Designing a nanobody against hydroxymyristoyl-ACP dehydratase

Target, hydroxymyristoyl-ACP dehydratase from a Myxococcales bacterium (possibly a single domain): MSAPLRRDFPTGAPRRERDDDRERVTVAVEVPADMLYFSGHFPGYPILPGVAQLVPLVVGQIRGAWADLERPRRLSRLKFRQPIFPGAQLELQLERRGDAARVQFRLLRDGRTCSEGAVDYTPAAA

Starting nanobody binder: QVQLVESGGGSVQAGGSLRLSCAASGQTFRIFAMGWFRQAPGKEREGVAALLRNADFTYYADSVKGRFTVSLDNAKNTVYLQMNSLKPEDTALYYCAAKTDISDLDFLSDDYDYWGQGTQVTVSA

Folding the sequences together gives this model.
Amino acid sequence: MSAPLRRDFPTGAPRRERDDDRERVTVAVEVPADMLYFSGHFPGYPILPGVAQLVPLVVGQIRGAWADLERPRRLSRLKFRQPIFPGAQLELQLERRGDAARVQFRLLRDGRTCSEGAVDYTPAAA
Amino acid sequence: QVQLVESGGGSVQAGGSLRLSCAASGQTFRIFAMGWFRQAPGKEREGVAALLRNADFTYYADSVKGRFTVSLDNAKNTVYLQMNSLKPEDTALYYCAAKTDISDLDFLSDDYDYWGQGTQVTVSA
Repeated sequence: MSAPLRRDFPTGAPRRERDDDRERVTVAVEVPADMLYFSGHFPGYPILPGVAQLVPLVVGQIRGAWADLERPRRLSRLKFRQPIFPGAQLELQLERRGDAARVQFRLLRDGRTCSEGAVDYTPAAA
Repeated sequence: QVQLVESGGGSVQAGGSLRLSCAASGQTFRIFAMGWFRQAPGKEREGVAALLRNADFTYYADSVKGRFTVSLDNAKNTVYLQMNSLKPEDTALYYCAAKTDISDLDFLSDDYDYWGQGTQVTVSA
């Protein structure tokens, strides 16, 4: 039997900064070749799927950064500019204004944007 | 092009269960999200459940959370909606929908690209 494929992205410690009403979180992210998201995507040419960037990675890191943001409702203004290959070393940047139910993200490789967009959340019970 | 065909609807007494199926065909590799919607007579169509393909993520309307489960069989390109503890207010025409444009998605908004014909679910008191 083969070893189980990896579900969670290895990440470094988040670095948090605040400037006026903006809060930024920066996280180093590794994309090992044994992640389950590469299965069938694509044979002979593995690329990290856009949805794997959005949910297990971006949404997962938002939950760690802001415990009040639990239920993602909407994905918006998504752009996938560069493919992400196995072995990639990335930087995830998250930005939230005040206590807004929206987080903007950028996922970079060597200072170049691979992916960006926003995640909107259902507000916690009012 | 993507085609969606729902099945598994029917009549059931309150408290009962049904399992809906939605088989996708055509250019199914383009699908990144699938959703279930429902429309009762005289009401607007509302989102019930959604999942993202290859992302281990599901999202539910508050009215069905804990009672309904959406799942996907990638090998068969088929999404399921398991409906338990059914109530008369669940009576509706249930639609399967698929999203192939990743640029913007509200999980329970009817902003999906492809739609099935619907399957009727009737829950009697």

The target site combines a nonpolar helical patch (Gly50, Val51, Leu54, Val55) with an arginine-rich strand (Arg73 to Ser76) and loop residues Arg71, Pro72, Arg77, Leu78, Phe80 and Thr122. All structures and effects on binding here are computational, judged from predicted interfaces rather than measured. Every mutation is in the binder, and numbering is sequential along each chain rather than by an antibody scheme. The starting design is the first lead.

1. What happens when Asp56Leu in CDR2 is paired with Leu105Phe in CDR3? Result: The pair ranks worse than the starting design. Binder Asp56 originally forms a salt bridge with target Arg7, and Leu105 makes a backbone hydrogen bond with target Leu75. Leucine cannot keep the salt bridge, but the variant has no reliable pose, and neither mutation can be singled out.

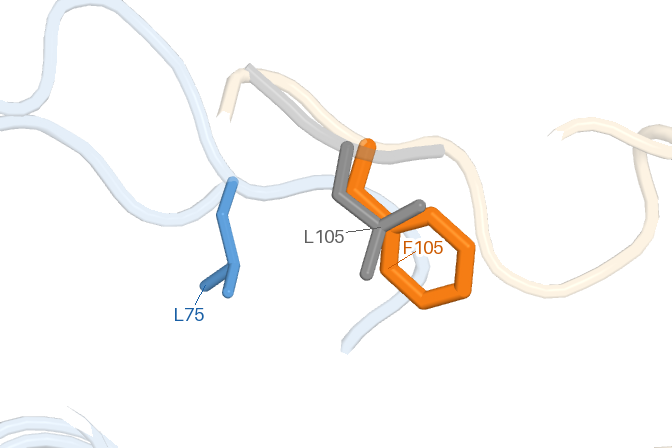
Leu105Phe beside target Leu75, with the old side chain gray, the new one orange and target residues blue. The close-ups each come from a single predicted structure, whose polar contacts are dashed; only those that persist from model to model count as bonds in the text.

2. How do Asp56Lys and Tyr59His, both in CDR2, fare together? Result: They are predicted to diminish binding greatly. In the current lead, binder Tyr59 hydrogen-bonds to target Arg71 and Thr122 and lies against Arg71, Pro72 and Arg73. Histidine has less reach, and lysine puts a positive charge where aspartate pairs with target Arg7. Either could hurt, though the variant's placement is too uncertain to tell.

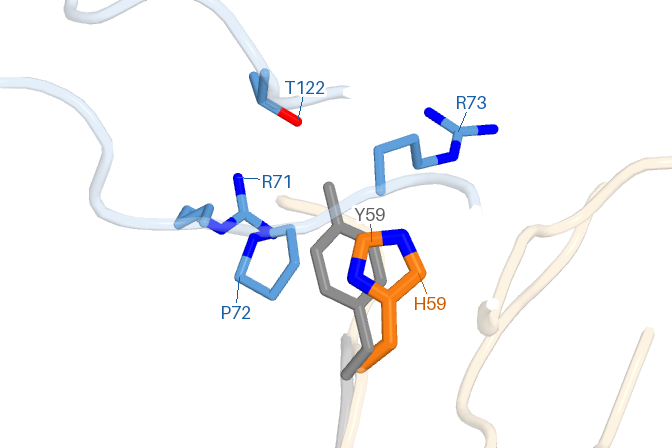
Tyr59His, overlaid on the earlier pose, with target Arg71, Pro72, Arg73 and Thr122.

3. What does Asn54Glu in CDR2 do? Result: It ranks about level with the current lead and is not kept. The asparagine only grazes target Tyr37, Val51 and Ala52, and the glutamate just brushes Val51. The added charge seems to find no partner at this edge of the interface.

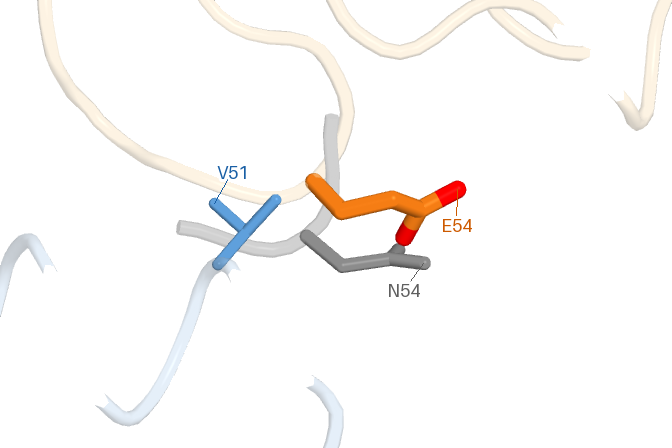
Asn54Glu near target Val51.

4. What is the effect of Leu52Ile in CDR2? Result: It ranks better and becomes the current lead. The side chain trades contact with target Val55 for Val51, which binder Ile102 now meets too. Binder Asp104 gains a hydrogen bond to the backbone of target Leu78 while losing its salt bridge to Arg74, and binder Ser103 loses its backbone bond to Leu78. Isoleucine branches closer to the main chain, which may suit the helical patch better.

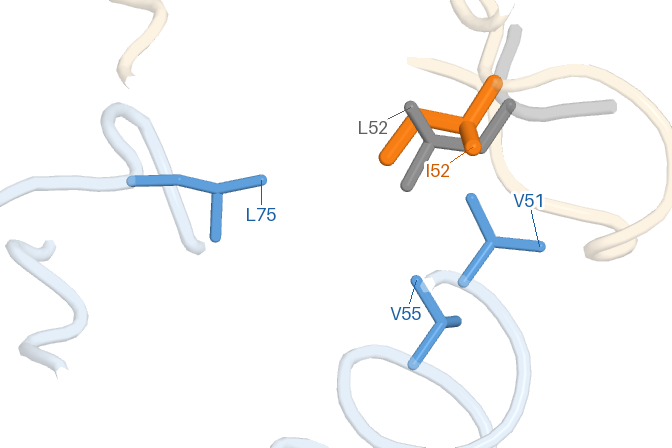
Leu52Ile with target Val51, Val55 and Leu75.

5. How does the design respond to Lys99Leu and Ile102Leu in CDR3? Result: It ranks far worse. Binder position 99 has no consistent target contact either way. Binder Ile102 sits against target Gly50, Val51, Leu54 and Phe80, whereas leucine exchanges Gly50 for Leu78. The pose shifts, and despite new contacts elsewhere, CDR2 loses packing on target Val55 and Pro72 and a hydrogen bond to Arg71. Altered shape at 102 or altered loop support at 99 could be responsible.

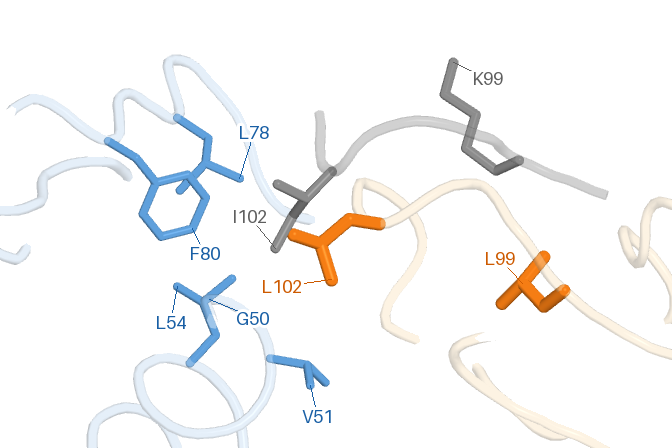
Ile102Leu and Lys99Leu, with target Gly50, Val51, Leu54, Leu78 and Phe80.

6. What follows from combining Ser103Gly and Asp106Tyr in CDR3? Result: Predicted binding diminishes sharply. Binder Ser103 hardly reaches target Leu78, while Asp106 rests against target Arg73 and Arg74 and forms a salt bridge with Arg73. Glycine may loosen the loop, or tyrosine may crowd the arginines. No dependable pose emerges to distinguish these ideas.

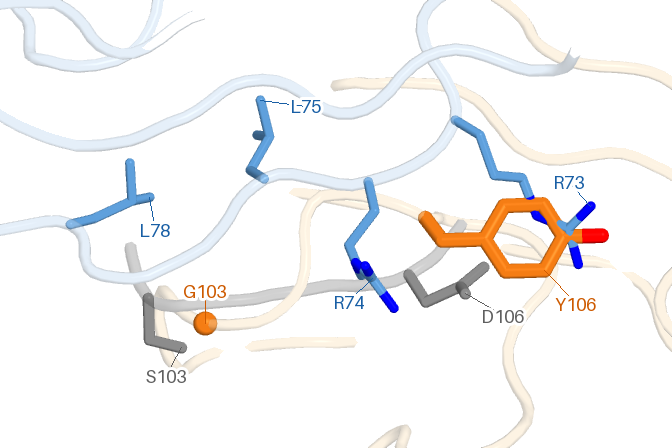
Asp106Tyr and Ser103Gly, overlaid on the earlier pose, with target Arg73, Arg74, Leu75 and Leu78.

7. Where does Asp104Val in CDR3 rank? Result: It ranks far worse than the current lead. Binder Asp104 lies against target Ser76 and hydrogen-bonds to the backbone of Arg77 and Leu78. A carboxylate is well suited to accepting bonds from backbone NH groups, and valine's side chain cannot do so. That probably accounts for the drop, although the variant cannot be placed with confidence.

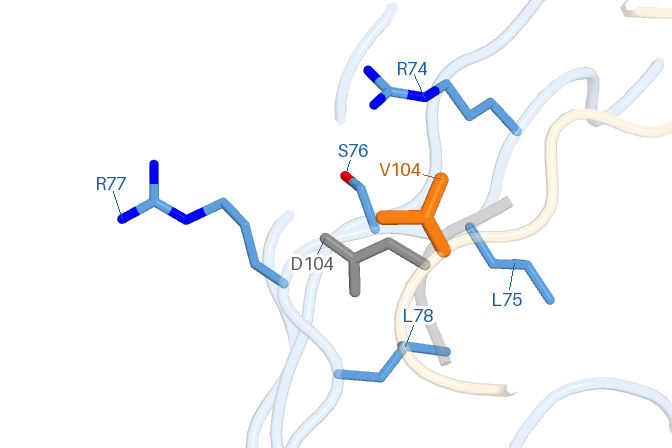
Asp104Val with target residues Arg74 through Leu78.

8. What does Leu105Phe in CDR3 do on its own? Result: This mutation is predicted to diminish binding greatly. The backbone hydrogen bond to target Leu75 survives, and the only contact lost is between binder Tyr59 and target Arg73. That hardly explains so large a drop, but an aromatic ring may be too bulky beside the target strand.

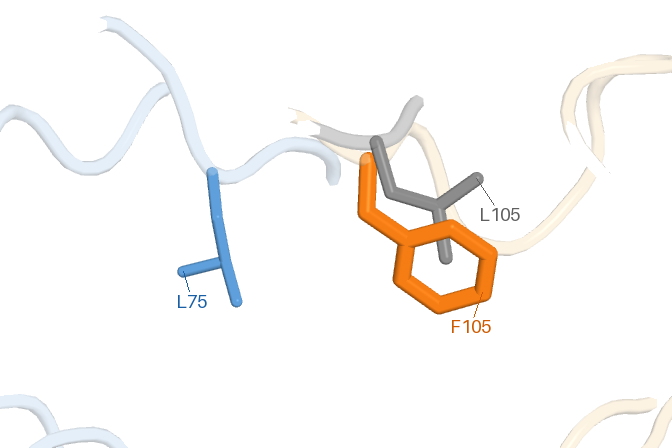
Leu105Phe beside target Leu75.

9. How does Asp104Tyr in CDR3 compare with the current lead? Result: It ranks far worse. No trustworthy pose is found. Tyrosine can form hydrogen bonds, but its hydroxyl sits beyond a large ring, so it is unlikely to replace aspartate's close grip on the backbone of target Arg77 and Leu78.

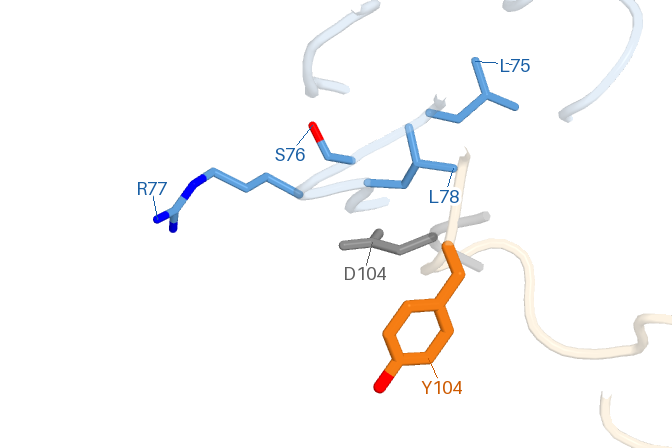
Asp104Tyr, overlaid on the earlier pose, with target Leu75, Ser76, Arg77 and Leu78.

10. What comes of Ser103Asp in CDR3? Result: It is predicted to boost binding and joins Leu52Ile in the current lead. Serine and aspartate both merely brush target Leu78, so direct contacts do not explain the gain. The negative charge may complement the arginine-rich surface from a distance, or it may steady the loop.

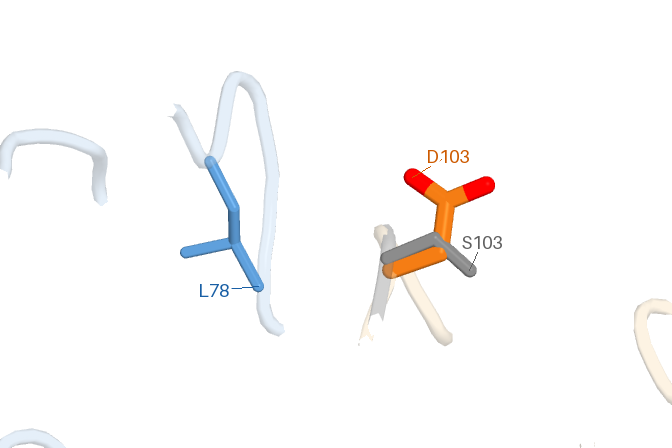
Ser103Asp near target Leu78.

11. How does Asp104Tyr fare now that binder position 103 is aspartate? Result: Again it ranks far worse. The tyrosine lies against target Arg74, giving up the Ser76 contact and the hydrogen bonds to the Arg77 and Leu78 backbone. Binder Asp56 regains its salt bridge with target Arg7, but CDR2 loses packing on target Val55, Pro72 and Arg73. A neighboring aspartate apparently cannot stand in for Asp104.

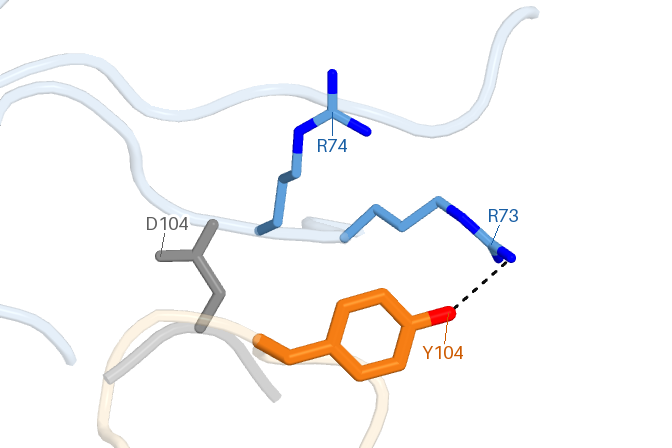
Asp104Tyr with target Arg73 and Arg74, the old binder overlaid on the new pose.

12. What happens with Ile102Pro in CDR3? Result: The variant ranks worse. Isoleucine's contacts with target Gly50, Val51, Leu54 and Phe80 give way to a glancing touch on Leu78, and binder Asp104 loses its bond to the Leu78 backbone. Binder Phe32 picks up target Leu54 and Leu75, and binder Asp103 gains a backbone bond to target Arg77. These gains seem not to make up for proline's poor reach into the nonpolar patch.

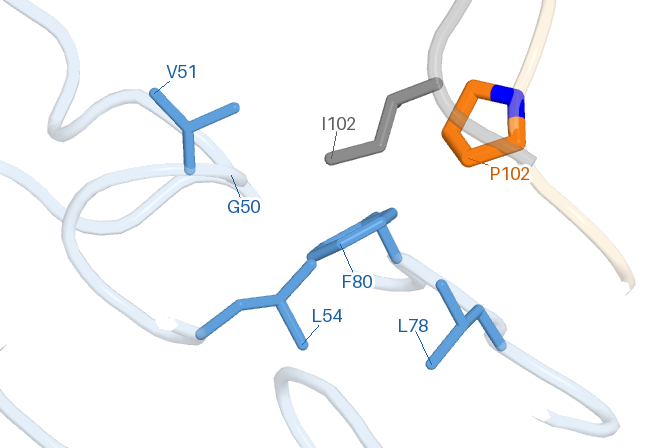
Ile102Pro with target Gly50, Val51, Leu54, Leu78 and Phe80.

13. What is the outcome of Leu108Trp in CDR3? Result: A large loss of binding is predicted. Binder Leu108 rests against target Arg73, as do Tyr59, Asp106 and Phe107. Tryptophan can stack on arginine, but there may be too little room here. Without a reliable pose, that remains a guess.

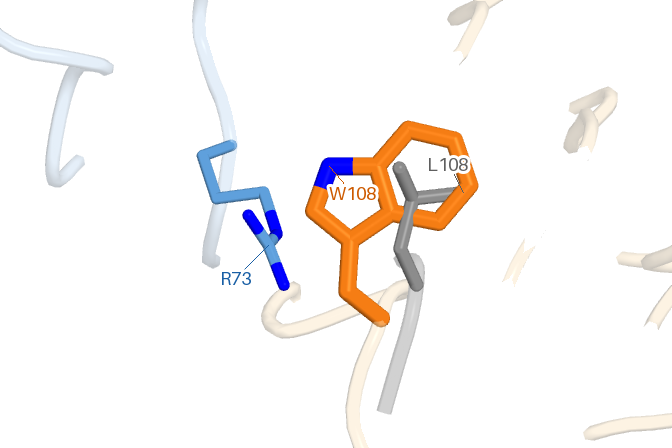
Leu108Trp, overlaid on the earlier pose, with target Arg73.

14. How do Ile102Met and Leu105Trp in CDR3 perform as a pair? Result: Together they rank far worse. Methionine keeps target Gly50, Val51 and Phe80 but loses Leu54. Tryptophan retains the backbone bond to target Leu75 and adds packing against it, while binder Ile52 gains target Val55. Added contact need not mean better fit. The outcome is consistent with step 8's penalty for an aromatic at 105, though methionine may share the blame.

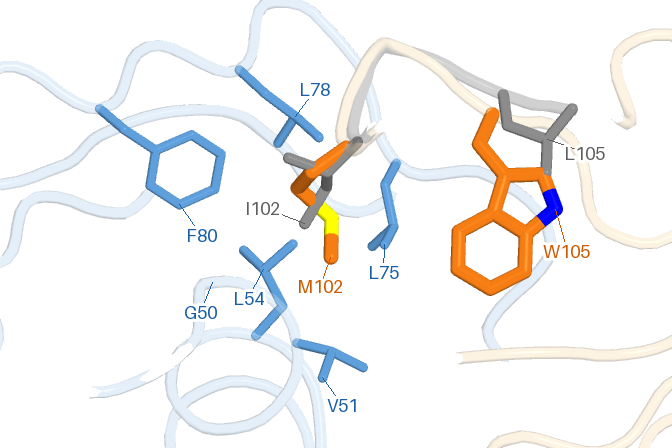
Ile102Met and Leu105Trp with target Gly50, Val51, Leu54, Leu75, Leu78 and Phe80.

15. What does Asp106Asn in CDR3 change? Result: Predicted binding is essentially unchanged, and the current lead stays. Asparagine still lies against target Arg74 but loses both the packing and the salt bridge with Arg73, which binder Leu108 also stops touching. The salt bridge therefore appears dispensable, at least when a polar residue of similar size takes over.

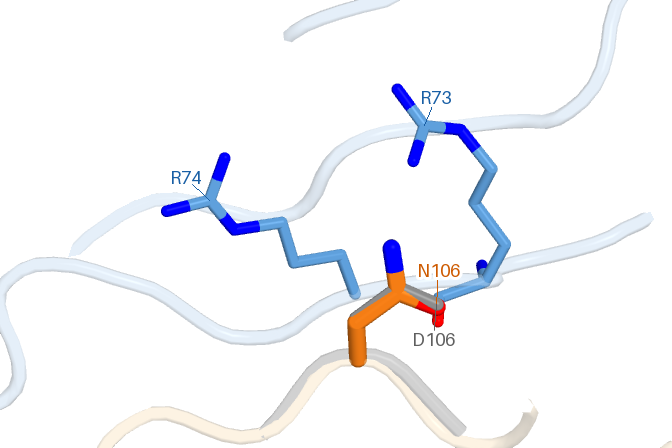
Asp106Asn with target Arg73 and Arg74.

16. What happens when Asp103Ser accompanies Tyr112Phe in CDR3? Result: The combination ranks far worse. Binder Asp103 only skims target Leu78, Tyr112 makes no lasting target contact, and the variant's pose is uncertain, so contacts offer no explanation. Restoring serine undoes step 10, and removing the tyrosine hydroxyl might also disturb the loop's own structure.

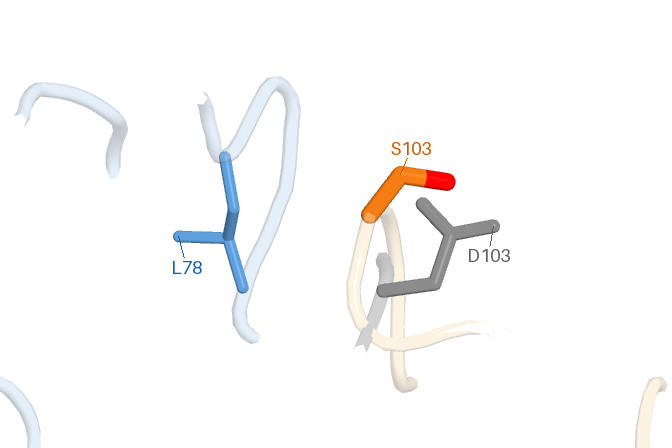
Asp103Ser near target Leu78.

17. How do Arg53Val in CDR2 and Leu105Ile in CDR3 fare together? Result: The pair ranks better and becomes the current lead. Binder position 53 just grazes target Val51 with either residue. Ile105 keeps the backbone bond to target Leu75 and adds packing against it, while binder Tyr59 loses its hydrogen bond to target Arg71 and binder Phe107 loses target Pro72. Compact, branched isoleucine may suit the strand, and removing an arginine may ease repulsion from this positive site. Their contributions cannot be separated.

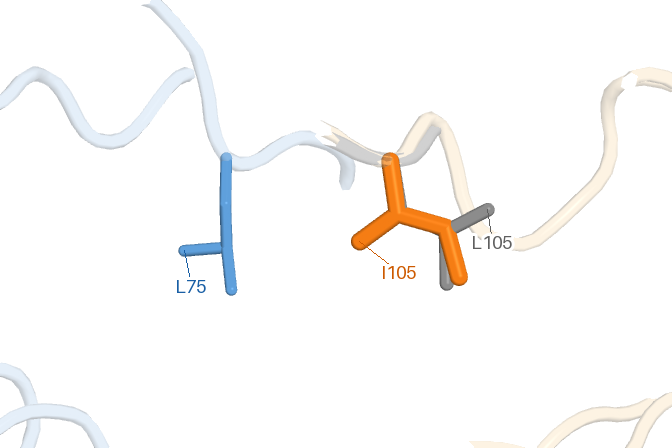
Leu105Ile beside target Leu75.

The best design carries Leu52Ile, Arg53Val, Ser103Asp and Leu105Ile. It ranks far better than the start, and its interface is predicted with confidence.

Final sequence: QVQLVESGGGSVQAGGSLRLSCAASGQTFRIFAMGWFRQAPGKEREGVAALIVNADFTYYADSVKGRFTVSLDNAKNTVYLQMNSLKPEDTALYYCAAKTDIDDIDFLSDDYDYWGQGTQVTVSA

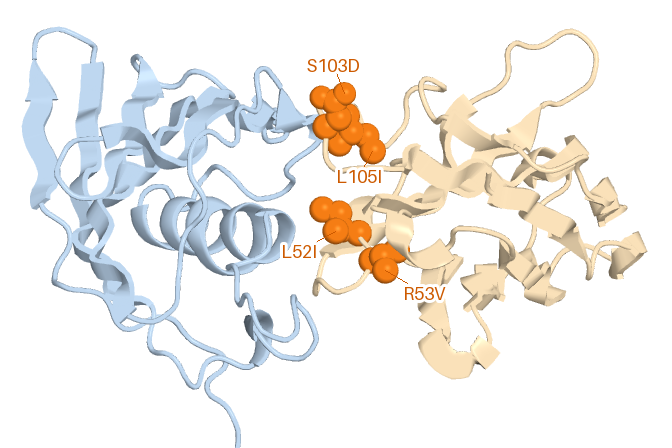
The final complex, with the target pale blue, the binder pale orange and side chains that differ from the start as orange spheres.

The predictions favor a binder that pairs with the target strand while covering the nonpolar patch. Binder Ile105 and Phe107 make backbone hydrogen bonds with target Leu75 and Arg73, and Asp104 holds the backbone of target Arg77 and Leu78. Isoleucines at binder positions 52 and 102 meet target Val51, with Ile102 also reaching Gly50 and Phe80. Binder Phe32, Ala55 and Phe57 add nonpolar cover, Tyr59 lies along target Arg71 to Arg73, and framework Tyr60 and Asp62 engage target Arg71.

The preferred side chains are aspartate at binder positions 103 and 104, a compact aliphatic residue at 105, aspartate or asparagine at 106, and leucine at 108. The predictions argue against valine or tyrosine at 104, proline at 102, phenylalanine and probably tryptophan at 105, and tryptophan at 108. Overall, they favor snug nonpolar packing and well-placed small polar groups over added bulk.